This post follows a nanobody, a single-domain antibody fragment of 118 residues, as its residues are replaced a few at a time against one target: a DUF4440 domain-containing protein from the bacterium Maricaulis. The structures and the effects on binding all come from computation; treat them as reasonable guesses, since none has been measured.

Target: MHPGTLMNALTALTLTATPAMAQETAVEAILQADRDFAAMAAETGPGPAFEAYMDDVDGRLIRGTADALVGSAEIRGAFDAWPEGILLHWEPLEGFASEGGDFGVTWGLWSLHPDGDRASAPAGRGTYVTVWRQDEAGNWRGLLDMGTNDPSYRPEAPEADSQSAPEDD
Starting design: QVQLVESGGGLVQPGGSLRLSCVDSRSIYNYLFMNWYRQAPGKERELVAALSNSGKERYADSVKGRFTISRDNAKNTVYLQMRDLKPEDTAVYYCNLIDSETFLPGPWGQGTQVTVSS

A model of the two together, with the target as the first chain:
């Protein structure tokens, strides 16, 4: 007499690829792309990083009331006048993506450190938003990057006043 | 319209001194970086000195110890004090200020000529 086979129907719940899974995968990808973008900016300066990550043709950089810069070459050029060794730091806090998983948004906080040291008091800080689009090669590219300044923040640097220093003539 | 005016150039003997001024109609608190550049004939424009709005100073190696950048907020003026001038310092000097809100440089002015006689 064989003991009866356990008749419990274990229903294997099989998850197929769904729009929600594509969306979550895209969110993870754009958060990582944004971290990689910030890491490149820390290593090379912001000019080369923005050129590499912003879409070559349709990428837009927008700040304040200035006209948008359009395309990766023009965006790169905005940083040509910046001193070297500056750290423009940012970190995404959240990401959102389309159901199709080829378009999304990251946002977070930015800070700028003229001495290149993340621990130093920033010369400016605020929030940013980056819109991401996946290109035909499957790479994530910045379509629109917009930042704002924290209006309550002022750098602590005092006015330069050489009279306070001893003369060494 | 925003206007940057450089001044203070001139003809000077080697070893001499000049102080350049850059005046803007807006408060210099509106700027992230306040920079001096120079361009000699046939050469590319180069950064000479930079001052951040947080007070960090930077200098090209060729001018360290001889040039000092500073600002006077009450006069909306950025200065470049040049000492121990050398013939290789001969150039047109430009200031360019990076807006703290837009991160963009302003337009380039005409500059001020510095000539060090050799």

Residues are numbered sequentially along each chain, not by an antibody scheme.

The starting design sits on a surface built mostly from the target's loops, with a few strand residues between them. From CDR1, F33 rests on the target's W82, P83 and I86, while the side chain of N35 hydrogen-bonds to the backbone of A81. From CDR2, S52 and K56 lie against P114, and R58 reaches the backbone of E84, G85 and P114. From CDR3, F103 sits among R63, W82 and W110, and the backbone of S100 hydrogen-bonds to N149. The surface is mixed: tryptophans and prolines, exposed backbone, and charges such as R63 and D115.

Each design below changes the best one so far, called the parent.

## Design 1: L104D

In CDR3, the binder's L104 only grazes the target's A66, L69 and A78. R63, a positive charge, is nearby. Does an acid do better here than a greasy side chain?

Prediction: the modelled interface deteriorates, and the parent stays. D104 does form a salt bridge with the target's R63. Elsewhere, though, the binder's K56 leaves P114 and R58 loses its contact and hydrogen bond with G85. The new charge pair probably doesn't repay those losses.

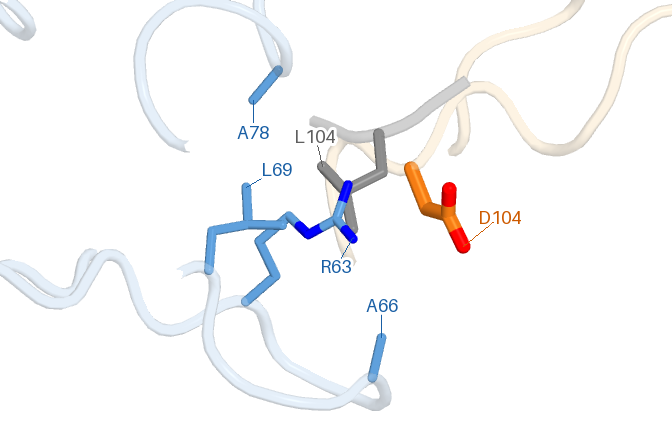
L104D in CDR3, with the old side chain in gray, the new one in orange and the target's R63, A66, L69 and A78 in blue. Dashes in these pictures mark polar contacts in a single prediction; the discussion ignores those that don't recur across predictions.

## Design 2: N53D, I98V, S100R

The binder's N53 lightly touches the target's A123 and P155, I98 packs against A81, and the backbone of S100 hydrogen-bonds to N149. What happens when CDR2 gains an acid and CDR3 gains a slimmer V98 and a long, basic R100?

Prediction: this combination is expected to reduce affinity, so the parent is kept. The side chain of R100 finds the backbone of the target's A123, but the bond to N149 goes. V98 holds A81 and adds W82, while D53 still makes only light contact. The binder's R58 also loses its hydrogen bonds to G85 and P114, a likely part of the cost, though the three replacements can't be separated.

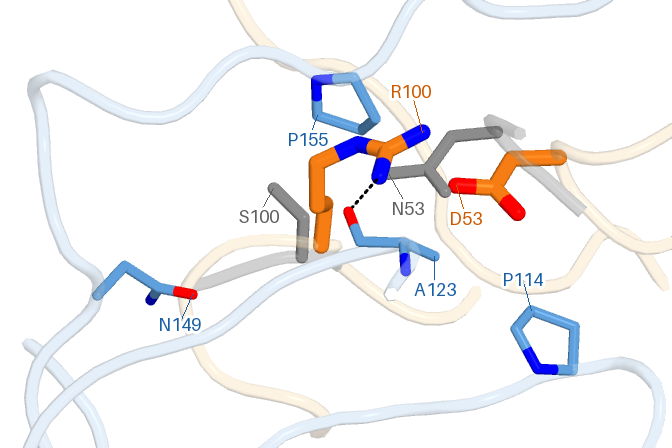
N53D and S100R beside the target's P114, A123, N149 and P155.

## Design 3: K56R, E101S, F103Y

The binder's K56 packs on the target's P114 and D115. E101 lies on G64, with a backbone hydrogen bond to R63, and F103 fills the space by R63, W82 and W110. Can all three positions take a close relative or a smaller polar residue?

Prediction: the modelled interface deteriorates badly, and the parent remains. The model no longer places the new residues with confidence, so there are no reliable contacts to explain the drop or to say which replacement matters most.

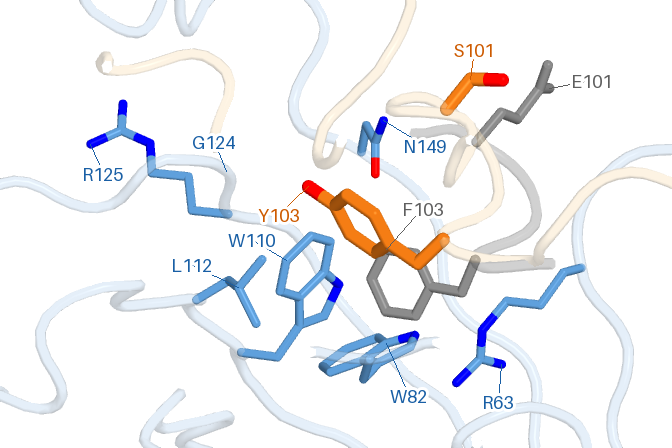
F103Y and E101S near the target's R63, W82, W110, L112, G124, R125 and N149.

## Design 4: Y29S, N53S, S100D

The binder's Y29 brushes the target's R154, N53 brushes A123 and P155, and S100 offers its backbone to N149. Do two small serines and an acid serve these places as well?

Prediction: affinity is expected to fall, and the parent carries on. S29 has no lasting contact with the target, S53 lightly touches A123 and P158, and D100 keeps the backbone hydrogen bond to N149. So little changes that the contacts don't really account for the result.

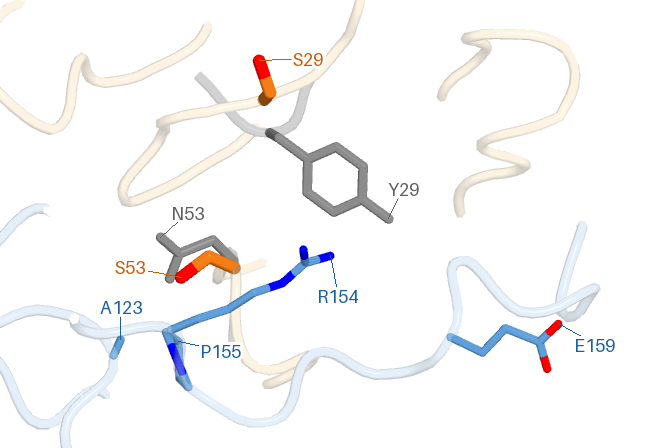
N53S and Y29S near the target's A123, R154, P155 and E159.

## Design 5: L32M, L104N, P105A

The binder's L32 packs on the target's L112, L104 skims A66, L69 and A78, and P105 packs on A81. Would a flexible methionine, a polar asparagine and a small alanine suit them better?

Prediction: the modelled interface gets worse, leaving the parent in place. M32 keeps L112 and N104 hydrogen-bonds with R63, but A105 now only skims A81. Alanine's smaller surface may be part of the problem, although the three replacements were made together.

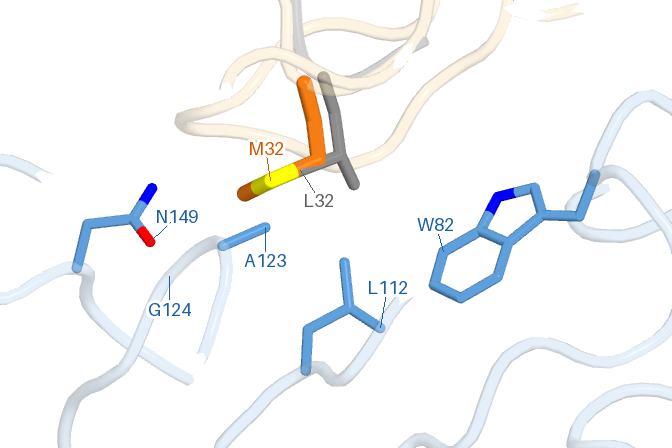
L32M in CDR1 near the target's W82, L112, A123, G124 and N149.

## Design 6: F33L

The binder's F33 lies across the target's W82, P83 and I86. Is leucine, greasy but without a ring, enough?

Prediction: this replacement is expected to reduce affinity, and F33 stays in the parent. L33 holds on to I86 alone. The binder's K56 gains a salt bridge with D115, yet R58 loses its hydrogen bonds to the backbone of G85 and P114. Leucine's smaller surface, lacking an aromatic ring, probably covers too little here on its own.

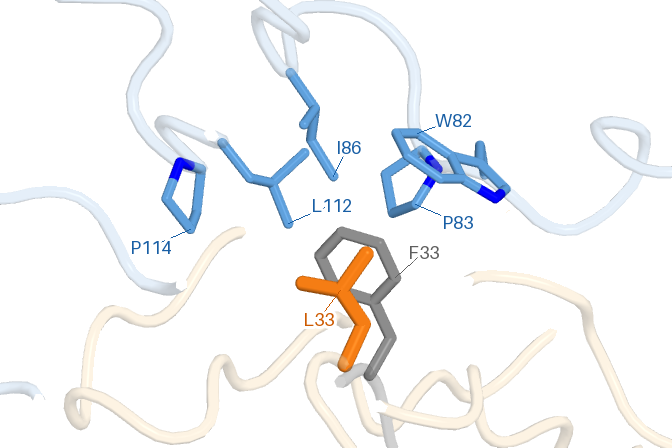
F33L in CDR1 facing the target's W82, P83, I86, L112 and P114.

## Design 7: F103N

The binder's F103 packs on the target's R63, W82 and W110, and its backbone hydrogen-bonds to W82. Can a small polar side chain take over this CDR3 position?

Prediction: no improvement; the modelled interface deteriorates and the parent holds. N103 has no confidently modelled position. Asparagine's polarity is probably a poor match for a site lined by two tryptophans.

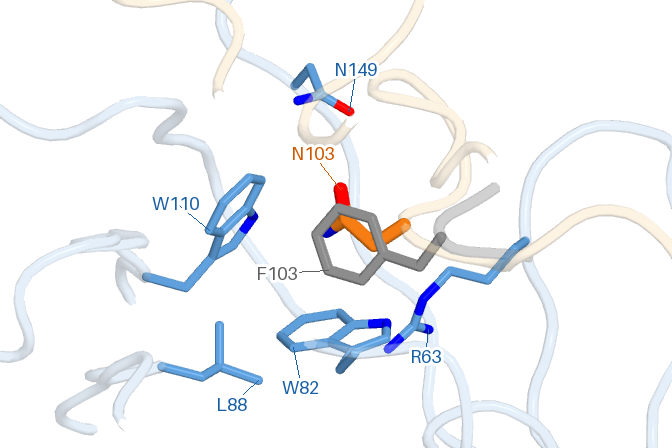
F103N in CDR3 near the target's R63, W82, L88, W110 and N149.

## Design 8: N35D, N53I, F103Y

The side chain of the binder's N35 hydrogen-bonds to the backbone of the target's A81. N53 grazes A123 and P155, and F103 sits by R63, W82 and W110. How does the interface respond to an acid, a greasy side chain and a tyrosine at these three places?

Prediction: a large loss of affinity is expected, and the parent is unchanged. Once more the modelled placement is too uncertain to read contacts from. F103Y also appears in design 3, which fell just as heavily; that casts suspicion on it but proves nothing, since it came with other replacements both times.

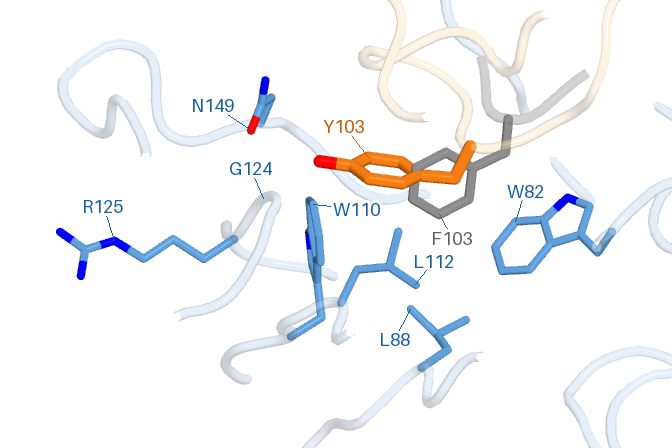
F103Y in CDR3 near the target's W82, L88, W110, L112, G124, R125 and N149.

## Design 9: F33H

Back to the binder's F33, on the target's W82, P83 and I86. Does histidine, which keeps a ring but adds polarity, do the same job?

Prediction: the modelled interface worsens, so F33 is retained. The whole binder shifts. H33 meets I86 and P114, and I98 gains W82 and P83, but N35 loses its hydrogen bond to A81, while L47 and A50 come away from P83. Histidine's polarity probably suits this greasy patch less well.

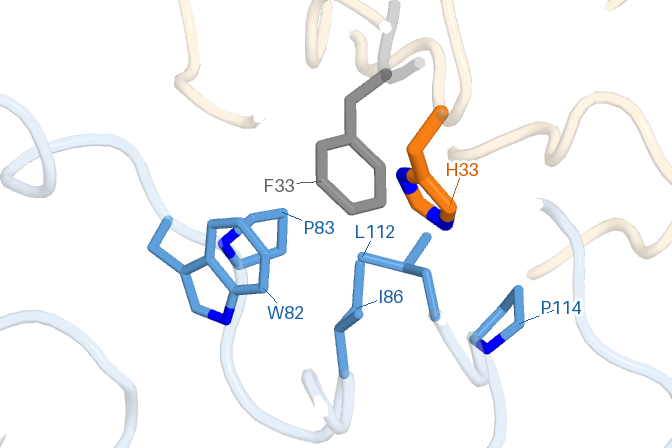
F33H in CDR1 near the target's W82, P83, I86, L112 and P114.

## Design 10: F33V, S52F, F103M

The binder's F33 covers the target's W82, P83 and I86, S52 packs on P114, and F103 sits by R63, W82 and W110. What if CDR1 gives up bulk, CDR2 gains a ring, and CDR3 swaps its ring for a flexible methionine?

Prediction: the modelled interface improves, and this design becomes the new parent. The binder shifts again. V33 packs on P83, F52 on I86 and P114, and M103 on W82 and W110. F52's large aromatic surface may make up for the slimmer V33, but the three replacements are not tested apart.

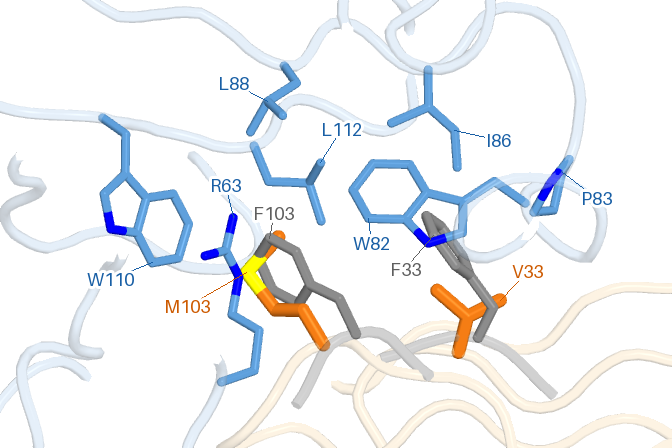
F103M and F33V near the target's R63, W82, P83, I86, L88, W110 and L112.

## Design 11: S54T, L104D, P105Q

In the new parent, the binder's S54 skims the target's P155 to P158, L104 packs on R63, and P105 packs on A78. L104D returns in this changed setting, joined by a slightly larger T54 and a polar Q105. Does the company matter?

Prediction: affinity is expected to rise, and all three replacements are carried forward. T54 now packs on A123, and D104 stays close to R63 and T65 with only light contact. The side chain of Q105 hydrogen-bonds to the backbone of G77, D80 and A81 while packing on A78 and A81. Those bonds, which proline's side chain cannot make, are a likely source of the gain, though the trio was tested only as a set.

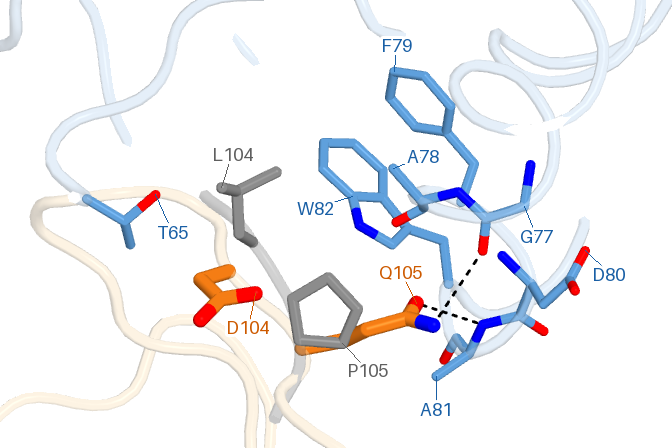
P105Q and L104D near the target's T65, G77, A78, F79, D80, A81 and W82.

## Design 12: N35F

The side chain of the binder's N35 hydrogen-bonds to the backbone of the target's A81, and it also packs on P83. Would a large greasy ring be a better use of the spot?

Prediction: the modelled interface deteriorates, and N35 stays in the parent. F35 packs on both A81 and P83, but V33 and F52 lose their contact with P83, and R58 loses its hydrogen bond to P114. Phenylalanine's side chain cannot hydrogen-bond to A81, which probably hurts.

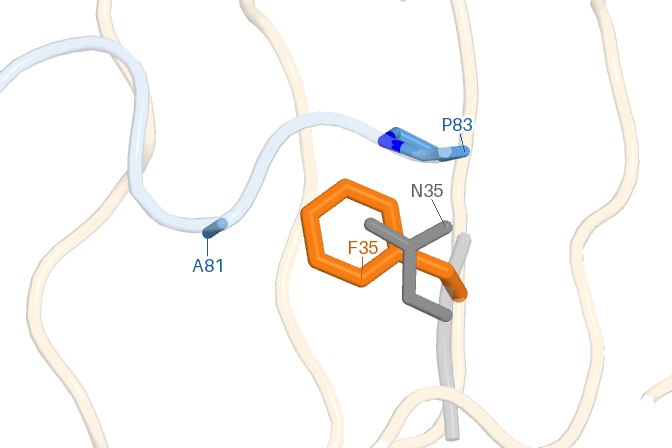
N35F in CDR1 against the target's A81 and P83.

## Design 13: M103E

The binder's M103 packs on the target's W82 and W110, with R63 close by. Could a negative charge make use of that arginine?

Prediction: reduced affinity is expected, and the parent keeps M103. E103 stays on W82 and its backbone hydrogen-bonds to R63, but its side chain forms no salt bridge there and contact with W110 is lost. A charged side chain is probably ill suited to this tryptophan-lined site.

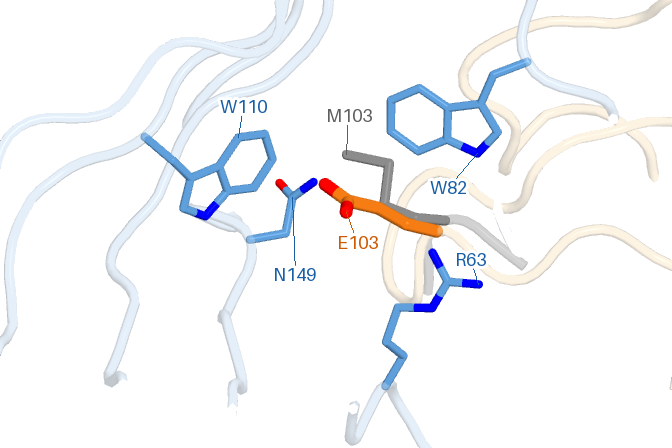
M103E in CDR3 near the target's R63, W82, W110 and N149.

## Design 14: Q105W

The side chain of the binder's Q105 hydrogen-bonds to the backbone of the target's G77, D80 and A81, and packs on A78 and A81. Does the far larger tryptophan gain more than it gives up?

Prediction: it does not; the modelled interface gets worse and Q105 remains. W105 spreads over L61, R63, A78, F79 and W82, and its side chain hydrogen-bonds to the backbone of A78. The three earlier hydrogen bonds disappear, and the added greasy contact probably doesn't replace them.

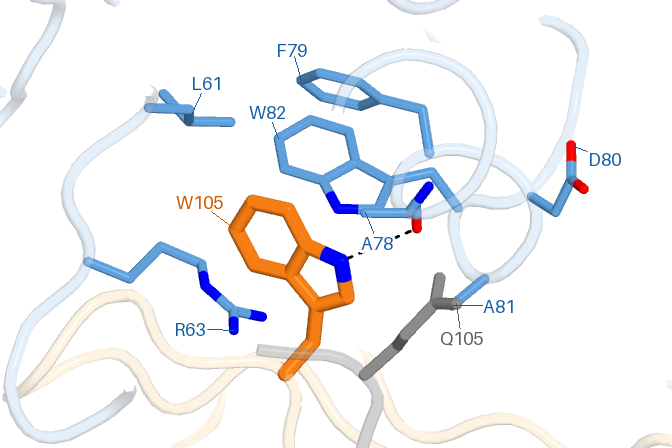
Q105W in CDR3 near the target's L61, R63, A78, F79, D80, A81 and W82.

## Design 15: K56Y

In this parent, the binder's K56 packs on the target's D115 and forms a salt bridge with it. Is that charge pair worth more than an aromatic ring?

Prediction: the modelled interface improves, so Y56 joins the design. It packs on both P114 and D115. Nearby, A50 gains contact with P83, and R58 with E84 and G85. A tyrosine ring sits well against proline, which may outweigh the lost salt bridge.

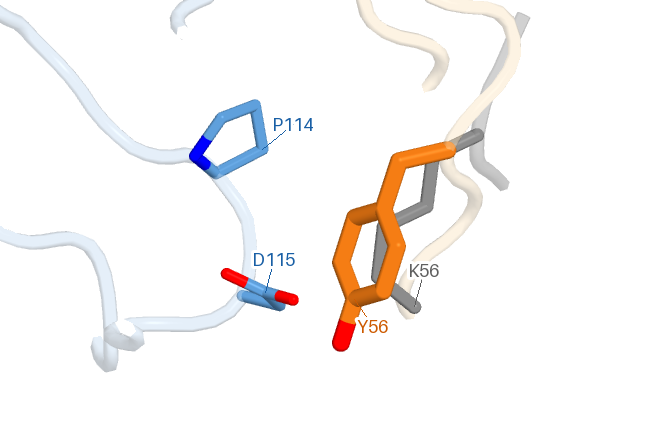
K56Y in CDR2 against the target's P114 and D115.

## The final design

Design 15 is the overall best, and its predicted improvement over the starting design is large. It carries F33V, S52F, S54T, K56Y, F103M, L104D and P105Q.

Final design: QVQLVESGGGLVQPGGSLRLSCVDSRSIYNYLVMNWYRQAPGKERELVAALFNTGYERYADSVKGRFTISRDNAKNTVYLQMRDLKPEDTAVYYCNLIDSETMDQGPWGQGTQVTVSS

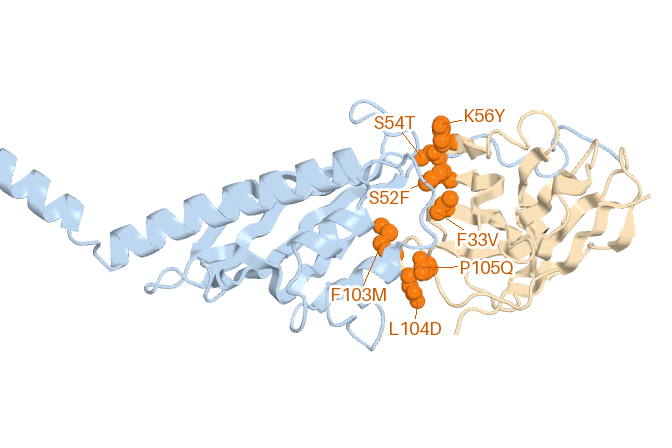
The whole final complex, with the target in pale blue, the binder in pale orange and the side chains that differ from the start as orange spheres.

## What this target wants from a binder

The predictions favor greasy or aromatic side chains against the target's prolines and tryptophans, and well-placed polar ones where its backbone is exposed.

In CDR2, position 56 gives the clearest lesson: tyrosine, tested alone, is favored over lysine beside P114 and D115. Phenylalanine at 52 looks helpful next to P83, I86 and P114, but it arrived with V33 and M103. Position 33 depends on its surroundings: leucine and histidine each fail in place of the original phenylalanine, while valine appears only alongside F52 and M103.

Position 103 wants an uncharged, greasy side chain against W82 and W110. Methionine serves in the final design, asparagine and glutamate are disfavored, and tyrosine appears only in two combinations that fared very badly.

Position 35 should keep its asparagine, whose side chain bonds to the backbone of A81; phenylalanine loses that bond. Position 105 favors glutamine, which bonds to the backbone of G77, D80 and A81, over a bulky tryptophan. Aspartate at 104 can pair with R63, but it fails alone in the starting design and succeeds only in a later parent, together with T54 and Q105.

What to avoid, then, is polarity or charge facing the tryptophans, and bulk that costs hydrogen bonds to the target's backbone. A new salt bridge is no guarantee either: its value depends on what the rest of the interface gives up.